# Side chains at the interface of a minibinder and a Bbp16 family capsid cement protein

The target is a Bbp16 family capsid cement protein from Vibrio, or possibly one domain of it.

Target sequence: MATDFQTRLSFKQDVTAAALSEDVLEINSFQGQNEGPTKVPFWVRVDEDFETATTINFQVVGGNTPDLSDAFVIEESGDMPVADAAAGYVWKGTLNHHTPCMYLGFKYVPDADATAGTVTAAFSLYNTQNAGLYASAGTITIN

Starting minibinder sequence: PSEYFRELMARLEALERDPNASDEEVDNLMMYFMDLVAELKLSEEEAEEFYQAMRRFLARRAQ

In silico complex, binder last:
């Protein structure tokens, strides 16, 4: 269950060239809380149509730097014609295995610099057992 | 229909009728839906039906 905005990593973010999500999710802050499920749901919504670019590739990326300068692709939509990713489109899925990385993020890769297009994207922290009960915490301490 | 599906549809309908529905409320509904899918609380048919209704709402809202 989503409990706060710390897992929304892009909010109406303009995508002109290949770009990472505005924020990143630090995985270590959750790993010490339980032994539960390995699922991490995610979604990317297109808020405004892409223009000029002809394809867009939505990616989930991981890495070990807080700015994801070492990002590697975990999941991807592949190159989608922008007409198939019109405003209101949602790319969604679930990461089903623990990824050996410290940070998660999104990356948006058009085939050419876009002159319009915005996205909102989030992870859902499915396995934060009492996340809904502690939504006001803001920071999750690793034990 | 499951209780979870009825809850999802009711929340979506409430957002559709609220001219002041916040982006936060919309995003939270989407996150909740994804949690329920991951937890297997919805049949494939229920998940697809909600998703398509949500897609229509999101497309209209993005207008």

All structures and binding effects described here are computed rather than measured, and they may be mistaken.

## Polar positions on helix 2

The first candidate substitutes D to F at position 23 and E to F at position 24, and it is expected to be a far weaker binder than the starting design. On the binder's helix 2, D23 forms a salt bridge with target K12 and rests against target F11, while E24 grazes target R8. The candidate cannot be placed reliably on the target. Two phenyl rings probably suit these positive neighbors less well than two carboxylates do.

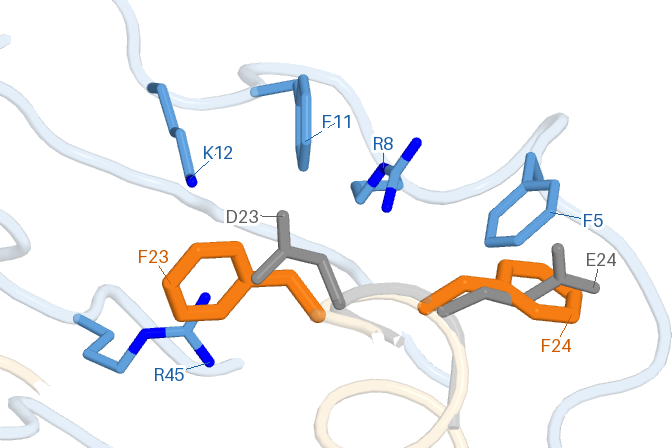
D to F at position 23 and E to F at position 24, overlaid on the parent's pose near target R8, F11 and K12, with old side chains gray, new ones orange and target residues blue. The close-ups each come from a single predicted structure, whose polar contacts are dashed; some don't hold up in repeat predictions, and the text doesn't count them.

Substituting N to D at position 28 also gives what is expected to be a much weaker binder, and it docks differently. Neither side chain makes a consistent contact with the target, so the contacts do not explain the loss. The starting design remains the parent sequence, on which the next candidate is built.

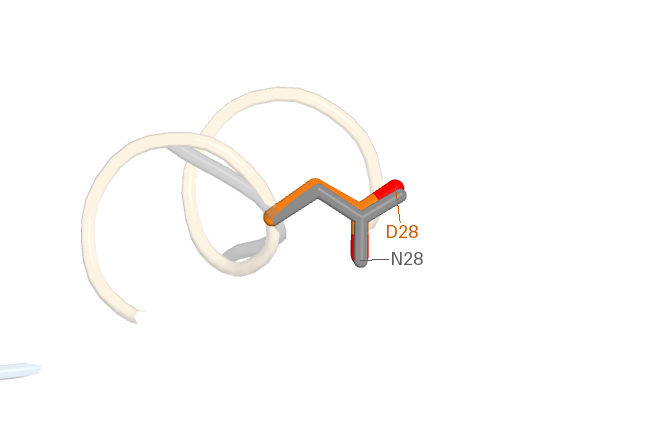
N to D at position 28, with the old binder overlaid on the new pose and no target residue near enough to draw.

## The nonpolar faces of helices 2 and 3

With Y to F at position 51 and L to Y at position 58, both on helix 3, the candidate is expected to be a stronger binder. Binder Y51 hydrogen bonds to the backbone of target V90 and lies against target K92; F51 gives up the bond but packs against both residues. Binder Y58 keeps leucine's contacts with target R45 and G88 and also reaches V90. Broader coverage of this valine may outweigh the lost bond and the lapsed contacts of binder F33 with target K92 and binder A62 with target A87. Neither substitution can take sole credit, and both enter the parent sequence.

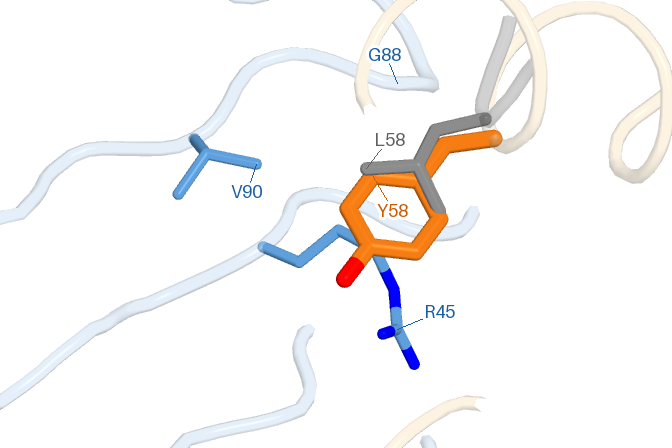
L to Y at position 58, beside target R45, G88 and V90.

A far weaker binder is expected from M to W at position 30 together with A to Y at position 38. Binder M30 lies against target W43, and binder A38 against target P41. No dependable pose emerges with the larger rings, either of which might crowd the place where helix 2 meets these target strand residues.

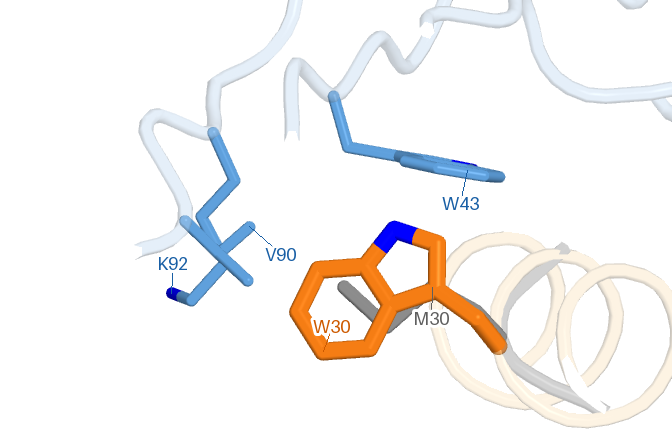
M to W at position 30, overlaid on the parent's pose near target W43, V90 and K92.

The next candidate combines N to D at position 28 with Y to L at position 58 and is expected to bind much more weakly. The pose shifts: binder L58 meets target T128, whereas Y58 covers target R45, G88 and V90. Binder D28 again has no lasting partner. Because D28 is damaging by itself, this result says little about leucine.

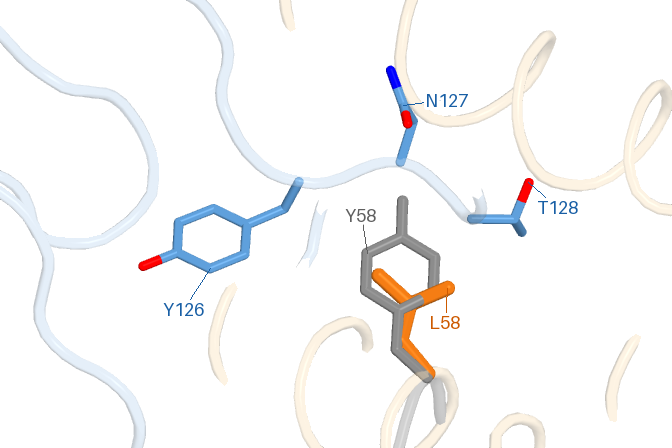
Y to L at position 58, with the old binder overlaid on the new pose near target Y126, N127 and T128.

Pairing M to L at position 34 with A to M at position 62 is expected to weaken binding sharply. In the parent sequence, M34 contacts target P41 and K92, and A62 only brushes target D47 and A87. The candidate has no trustworthy docked structure. Branched leucine may fit less well than flexible methionine, or position 62 may lack room for a longer side chain.

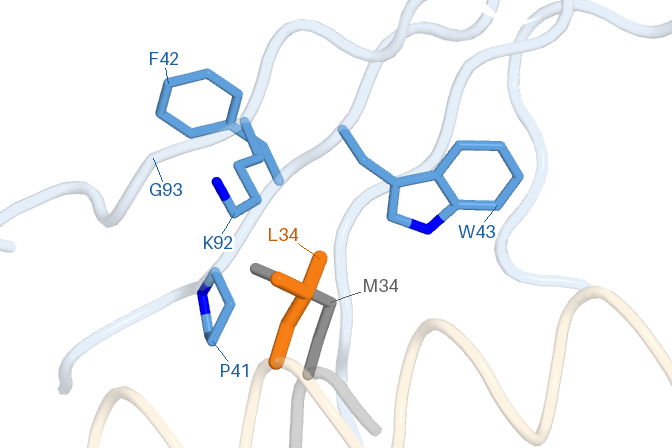
M to L at position 34, among target P41, W43 and K92.

## Contacts near target Y126 and the A87 to V90 segment

When D to S at position 35 accompanies A to H at position 62, the candidate is expected to be a far weaker binder. Binder D35 hydrogen bonds to target S124 and the backbone of target Y126, while S35 retains only the packing against Y126. Binder H62 skims target K12 instead of D47 and A87. Helix 3 also changes partners: its Y58 gains a hydrogen bond to target D47 but leaves V90, and its R55 leaves target Y89. Either set of losses could matter.

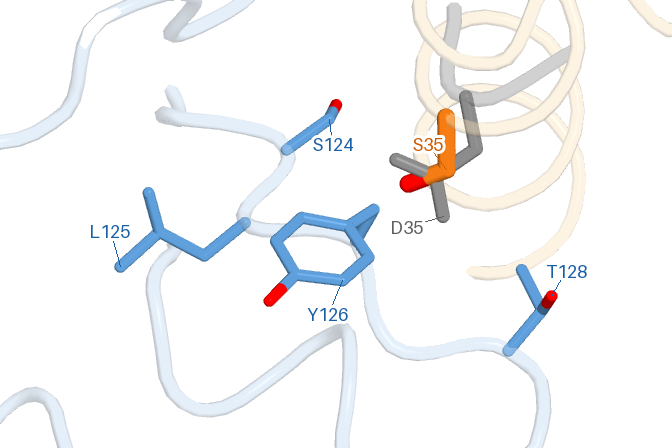
D to S at position 35, near target S124, Y126 and T128.

The single substitution R to M at position 55 is expected to make a weaker binder. Binder R55 lies along target Y89, whereas M55 contacts target V90. Arginine's flat, charged end can pair favorably with an aromatic ring and donate hydrogen bonds, and methionine's nonpolar contact apparently does not make up for it.

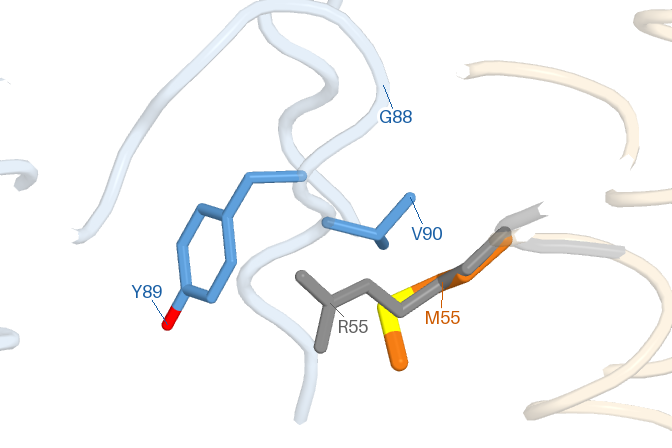
R to M at position 55, beside target G88, Y89 and V90.

Combining D to S at position 35 with A to T at position 59 yields what is expected to be a stronger binder. Again S35 keeps the packing against target Y126 without aspartate's hydrogen bonds, and binder M31 now reaches target S124. Binder T59, like the alanine, only just meets target A87 and G88. These contacts do not clearly explain the gain. They do suggest that the hydrogen bonds of D35 are dispensable, which makes H62 the likelier problem in the earlier pairing. Both S35 and T59 join the parent sequence.

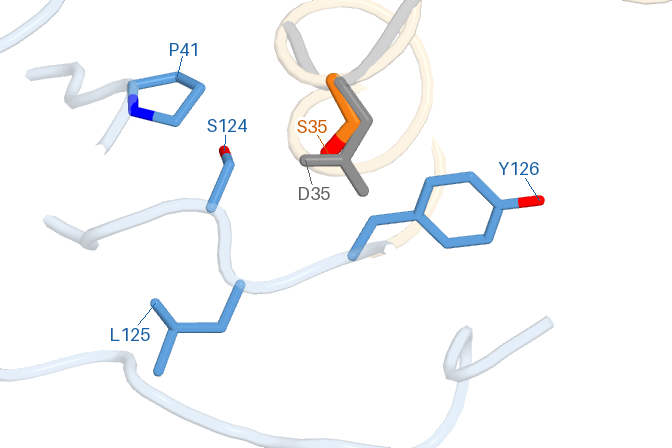
D to S at position 35, near target P41, S124 and Y126.

## The surfaces around target W43 and K92

A candidate carrying D to K at position 27 and Y to D at position 32 is expected to be a much weaker binder. Binder D27 forms salt bridges with target R8 and R45 and touches W43, while binder Y32 rests against target M1 and Y126. The candidate finds no convincing pose. Lysine would bring positive charge between the arginines, and aspartate would remove an aromatic surface, so either substitution could be responsible.

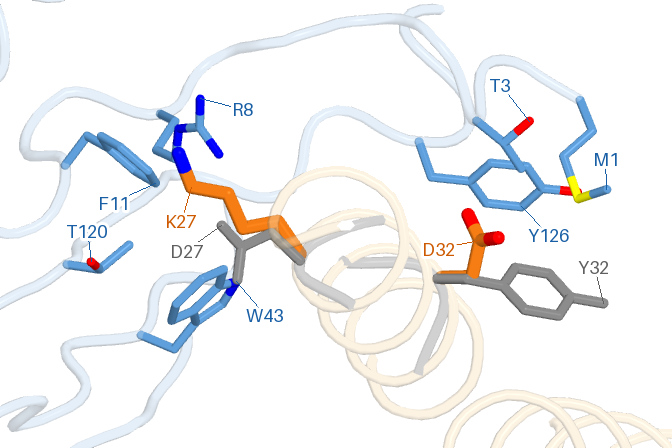
D to K at position 27 and Y to D at position 32, overlaid on the parent's pose with target M1, R8, W43 and Y126.

Binding is also expected to be far weaker with S to E at position 35 and F to L at position 51. Both new side chains keep their predecessors' partners, target Y126 for E35 and target V90 and K92 for L51. Elsewhere, binder Y32 loses target M1, binder M30 gains target V90, and binder Y58 trades V90 for packing and a hydrogen bond with target D47. Leucine may cover the surface less fully than a ring, or glutamate may be too long, but the contacts do not settle the cause.

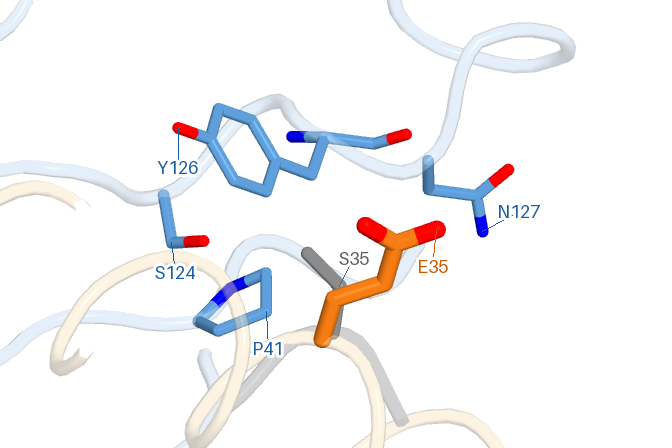
S to E at position 35, near target S124, Y126 and N127.

N to T at position 28, made together with F to K at position 51, is expected to give a much weaker binder. The parent's N28 lightly touches target T3, D4 and F5, and its F51 covers target V90 and K92. The candidate's placement is unresolved. A lysine facing target K92 could be repelled, although threonine, being branched near the backbone, also suits a helix poorly.

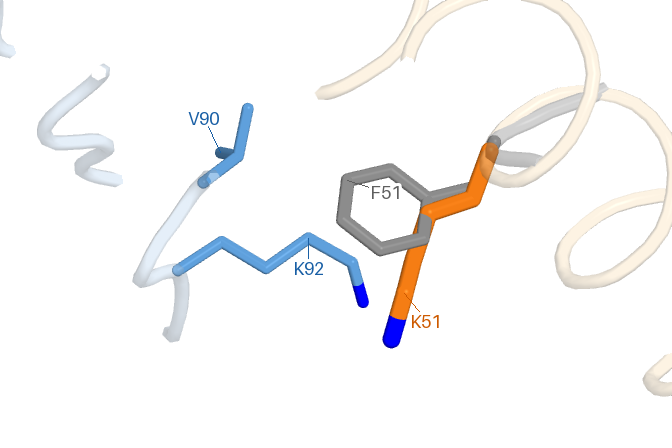
F to K at position 51, overlaid on the parent's pose beside target V90 and K92.

With D to Y at position 23 and E to N at position 39, a far weaker binder is again expected. Binder Y23 contacts target F11 and K12 but cannot reproduce aspartate's salt bridge. Binder N39 loses the hydrogen bond from E39 to target N127 and only grazes N127 and T128. In addition, binder Y32 parts from target M1, and binder A38 loses its backbone hydrogen bond to target K39. Polar anchors thus disappear at both ends of helix 2, which plausibly accounts for the result.

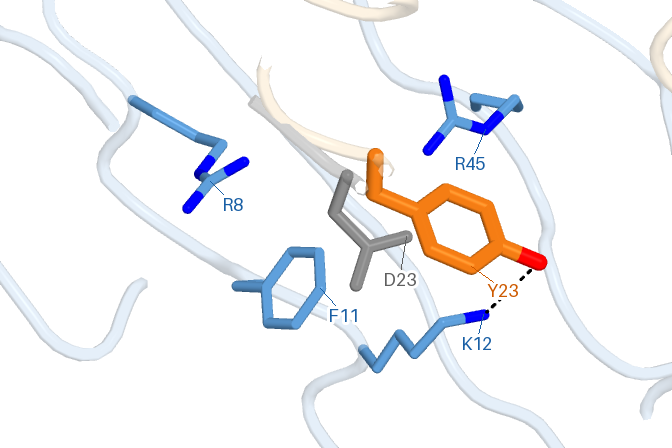
D to Y at position 23, near target R8, F11 and K12.

The candidate with M to D at position 31 and M to E at position 34 is expected to be a much weaker binder. Binder M31 normally lies against target W43 and S124, and M34 against target P41 and K92. In the altered pose, D31 hardly reaches P41, and E34 contacts and hydrogen bonds to S124. Carboxylates are costly to remove from water, so they are probably poor replacements on this largely nonpolar patch.

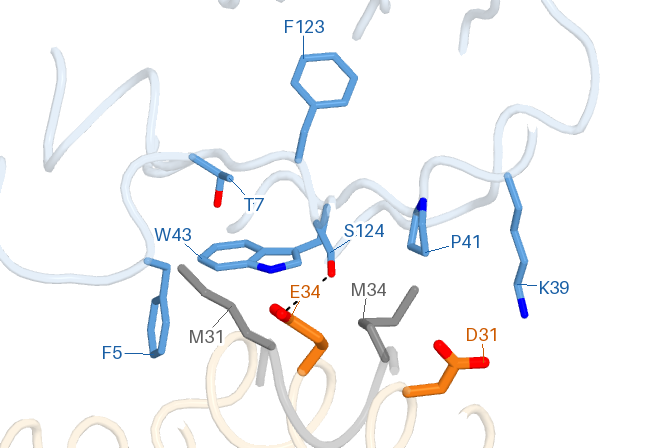
M to D at position 31 and M to E at position 34, near target P41, W43 and S124.

## The rings of helix 3 and the rim of helix 2

Substituting Y to F at position 58 is expected to produce a stronger binder. Both rings contact target R45, G88 and V90, so no new partner explains the gain. The substitution removes only a hydroxyl, which may have been partly buried without a good hydrogen bond. F58 is carried into the parent sequence.

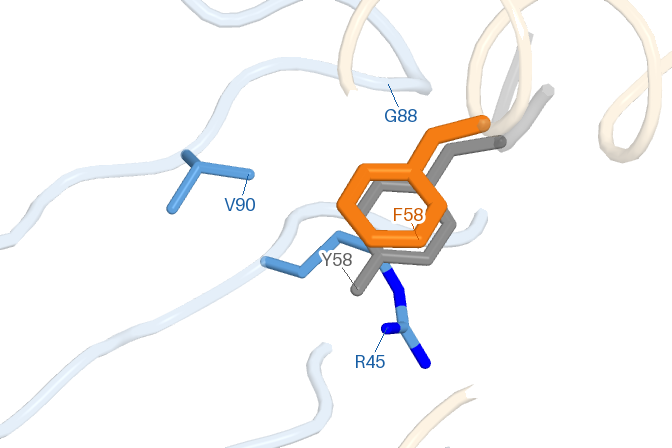
Y to F at position 58, against target R45, G88 and V90.

On its own, Y to R at position 32 is expected to make a far weaker binder. Binder Y32 rests against target M1 and Y126, and with arginine there the complex cannot be modelled reliably. Since the earlier candidate with aspartate here also fares badly, this site seems to prefer an uncharged ring to either charge.

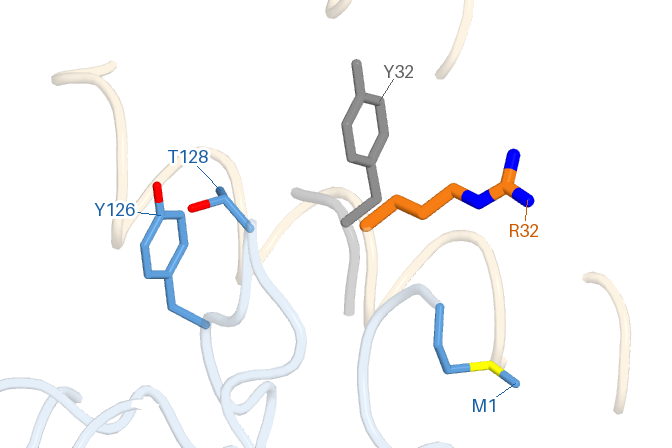
Y to R at position 32, near target M1, Y126 and T128.

Much weaker binding is expected when D to S at position 23 is combined with F to I at position 58. The binder docks differently, with S23 just reaching target T128 and I58 against target N127. It gives up both the salt bridge to target K12 and the ring over target R45, G88 and V90, and the effects of these losses cannot be separated.

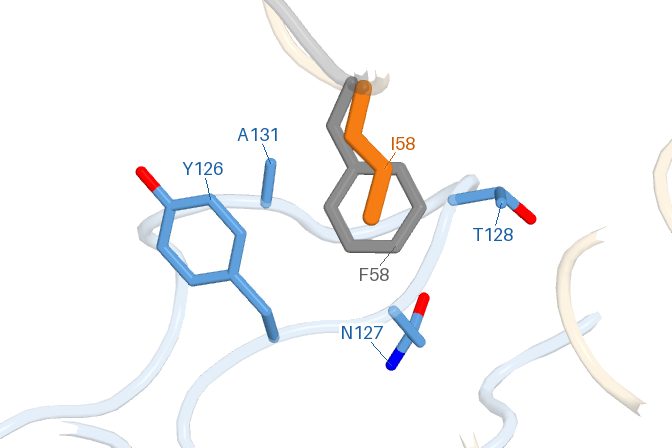
F to I at position 58, with the old binder overlaid on the new pose near target Y126, N127 and T128.

E to D at position 24 with F to Y at position 51 is expected to leave binding about the same. Binder D24 exchanges glutamate's contact with target F5 for a salt bridge to target R8. Binder Y51 regains its hydrogen bond to the backbone of target V90 while still covering V90 and K92, and binder N28 loses its packing against target T3. The gains and losses may cancel, and the parent sequence stays as it is.

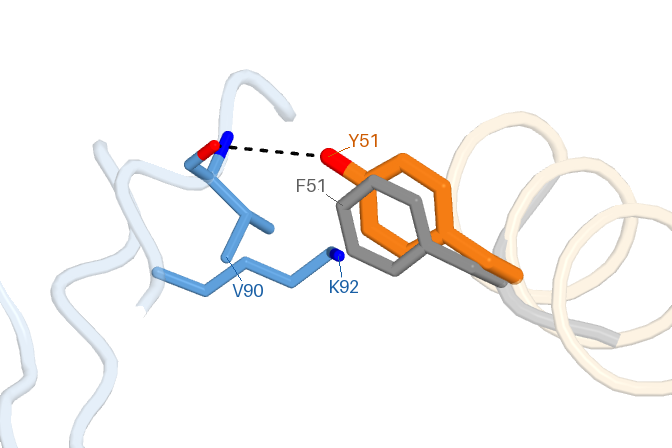
F to Y at position 51, beside target V90 and K92.

A candidate with M to G at position 30 and E to M at position 39 is expected to be a far weaker binder. In the parent sequence, M30 contacts target W43 and E39 contacts target N127, but the candidate has no credible pose. Glycine removes a packing side chain and tends to destabilize helices, while methionine puts a nonpolar group beside a polar loop. Either could contribute.

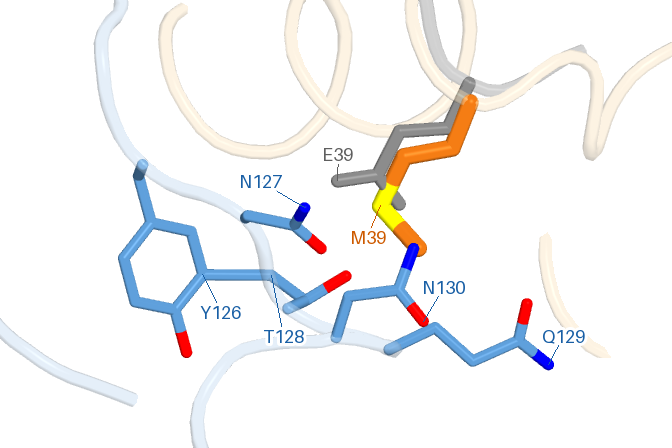
E to M at position 39, overlaid on the parent's pose near target Y126, N127 and T128.

## The interface as a whole

The best design carries D to S at position 35, Y to F at position 51, L to F at position 58 and A to T at position 59. It is expected to be a far stronger binder than the starting design, and its interface is predicted with confidence.

Final sequence: PSEYFRELMARLEALERDPNASDEEVDNLMMYFMSLVAELKLSEEEAEEFFQAMRRFFTRRAQ

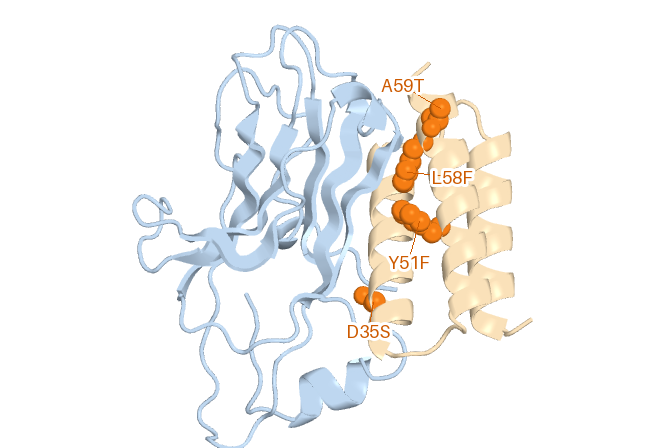
The final complex, with the target pale blue, the binder pale orange and side chains that differ from the start shown as orange spheres.

The predictions favor a nonpolar center on helix 2, with binder M30, M31 and M34 covering target W43, M34 also reaching target P41 and K92, and a small A38 beside P41. Around this center they favor acidic side chains at binder positions 23 and 27, facing target K12, R8 and R45. They also favor keeping binder Y32 against target M1 and Y126, N28 near target T3 and F5, and E39 by target N127. Serine serves at position 35, in the company of T59.

On helix 3, the predictions favor rings on either side of target V90: F or Y at position 51, and F rather than Y at position 58. Between them, binder R55 contacts target Y89 and hydrogen bonds to the backbone of target G88.

Single substitutions argue against D at position 28, R at position 32 and M at position 55. Paired substitutions argue, less decisively, against removing the acidic anchors, putting charge into the nonpolar center or at position 51, and enlarging positions 30, 38 or 62. Overall, the predictions favor close nonpolar coverage of the target's strands, with complementary charges at the edge.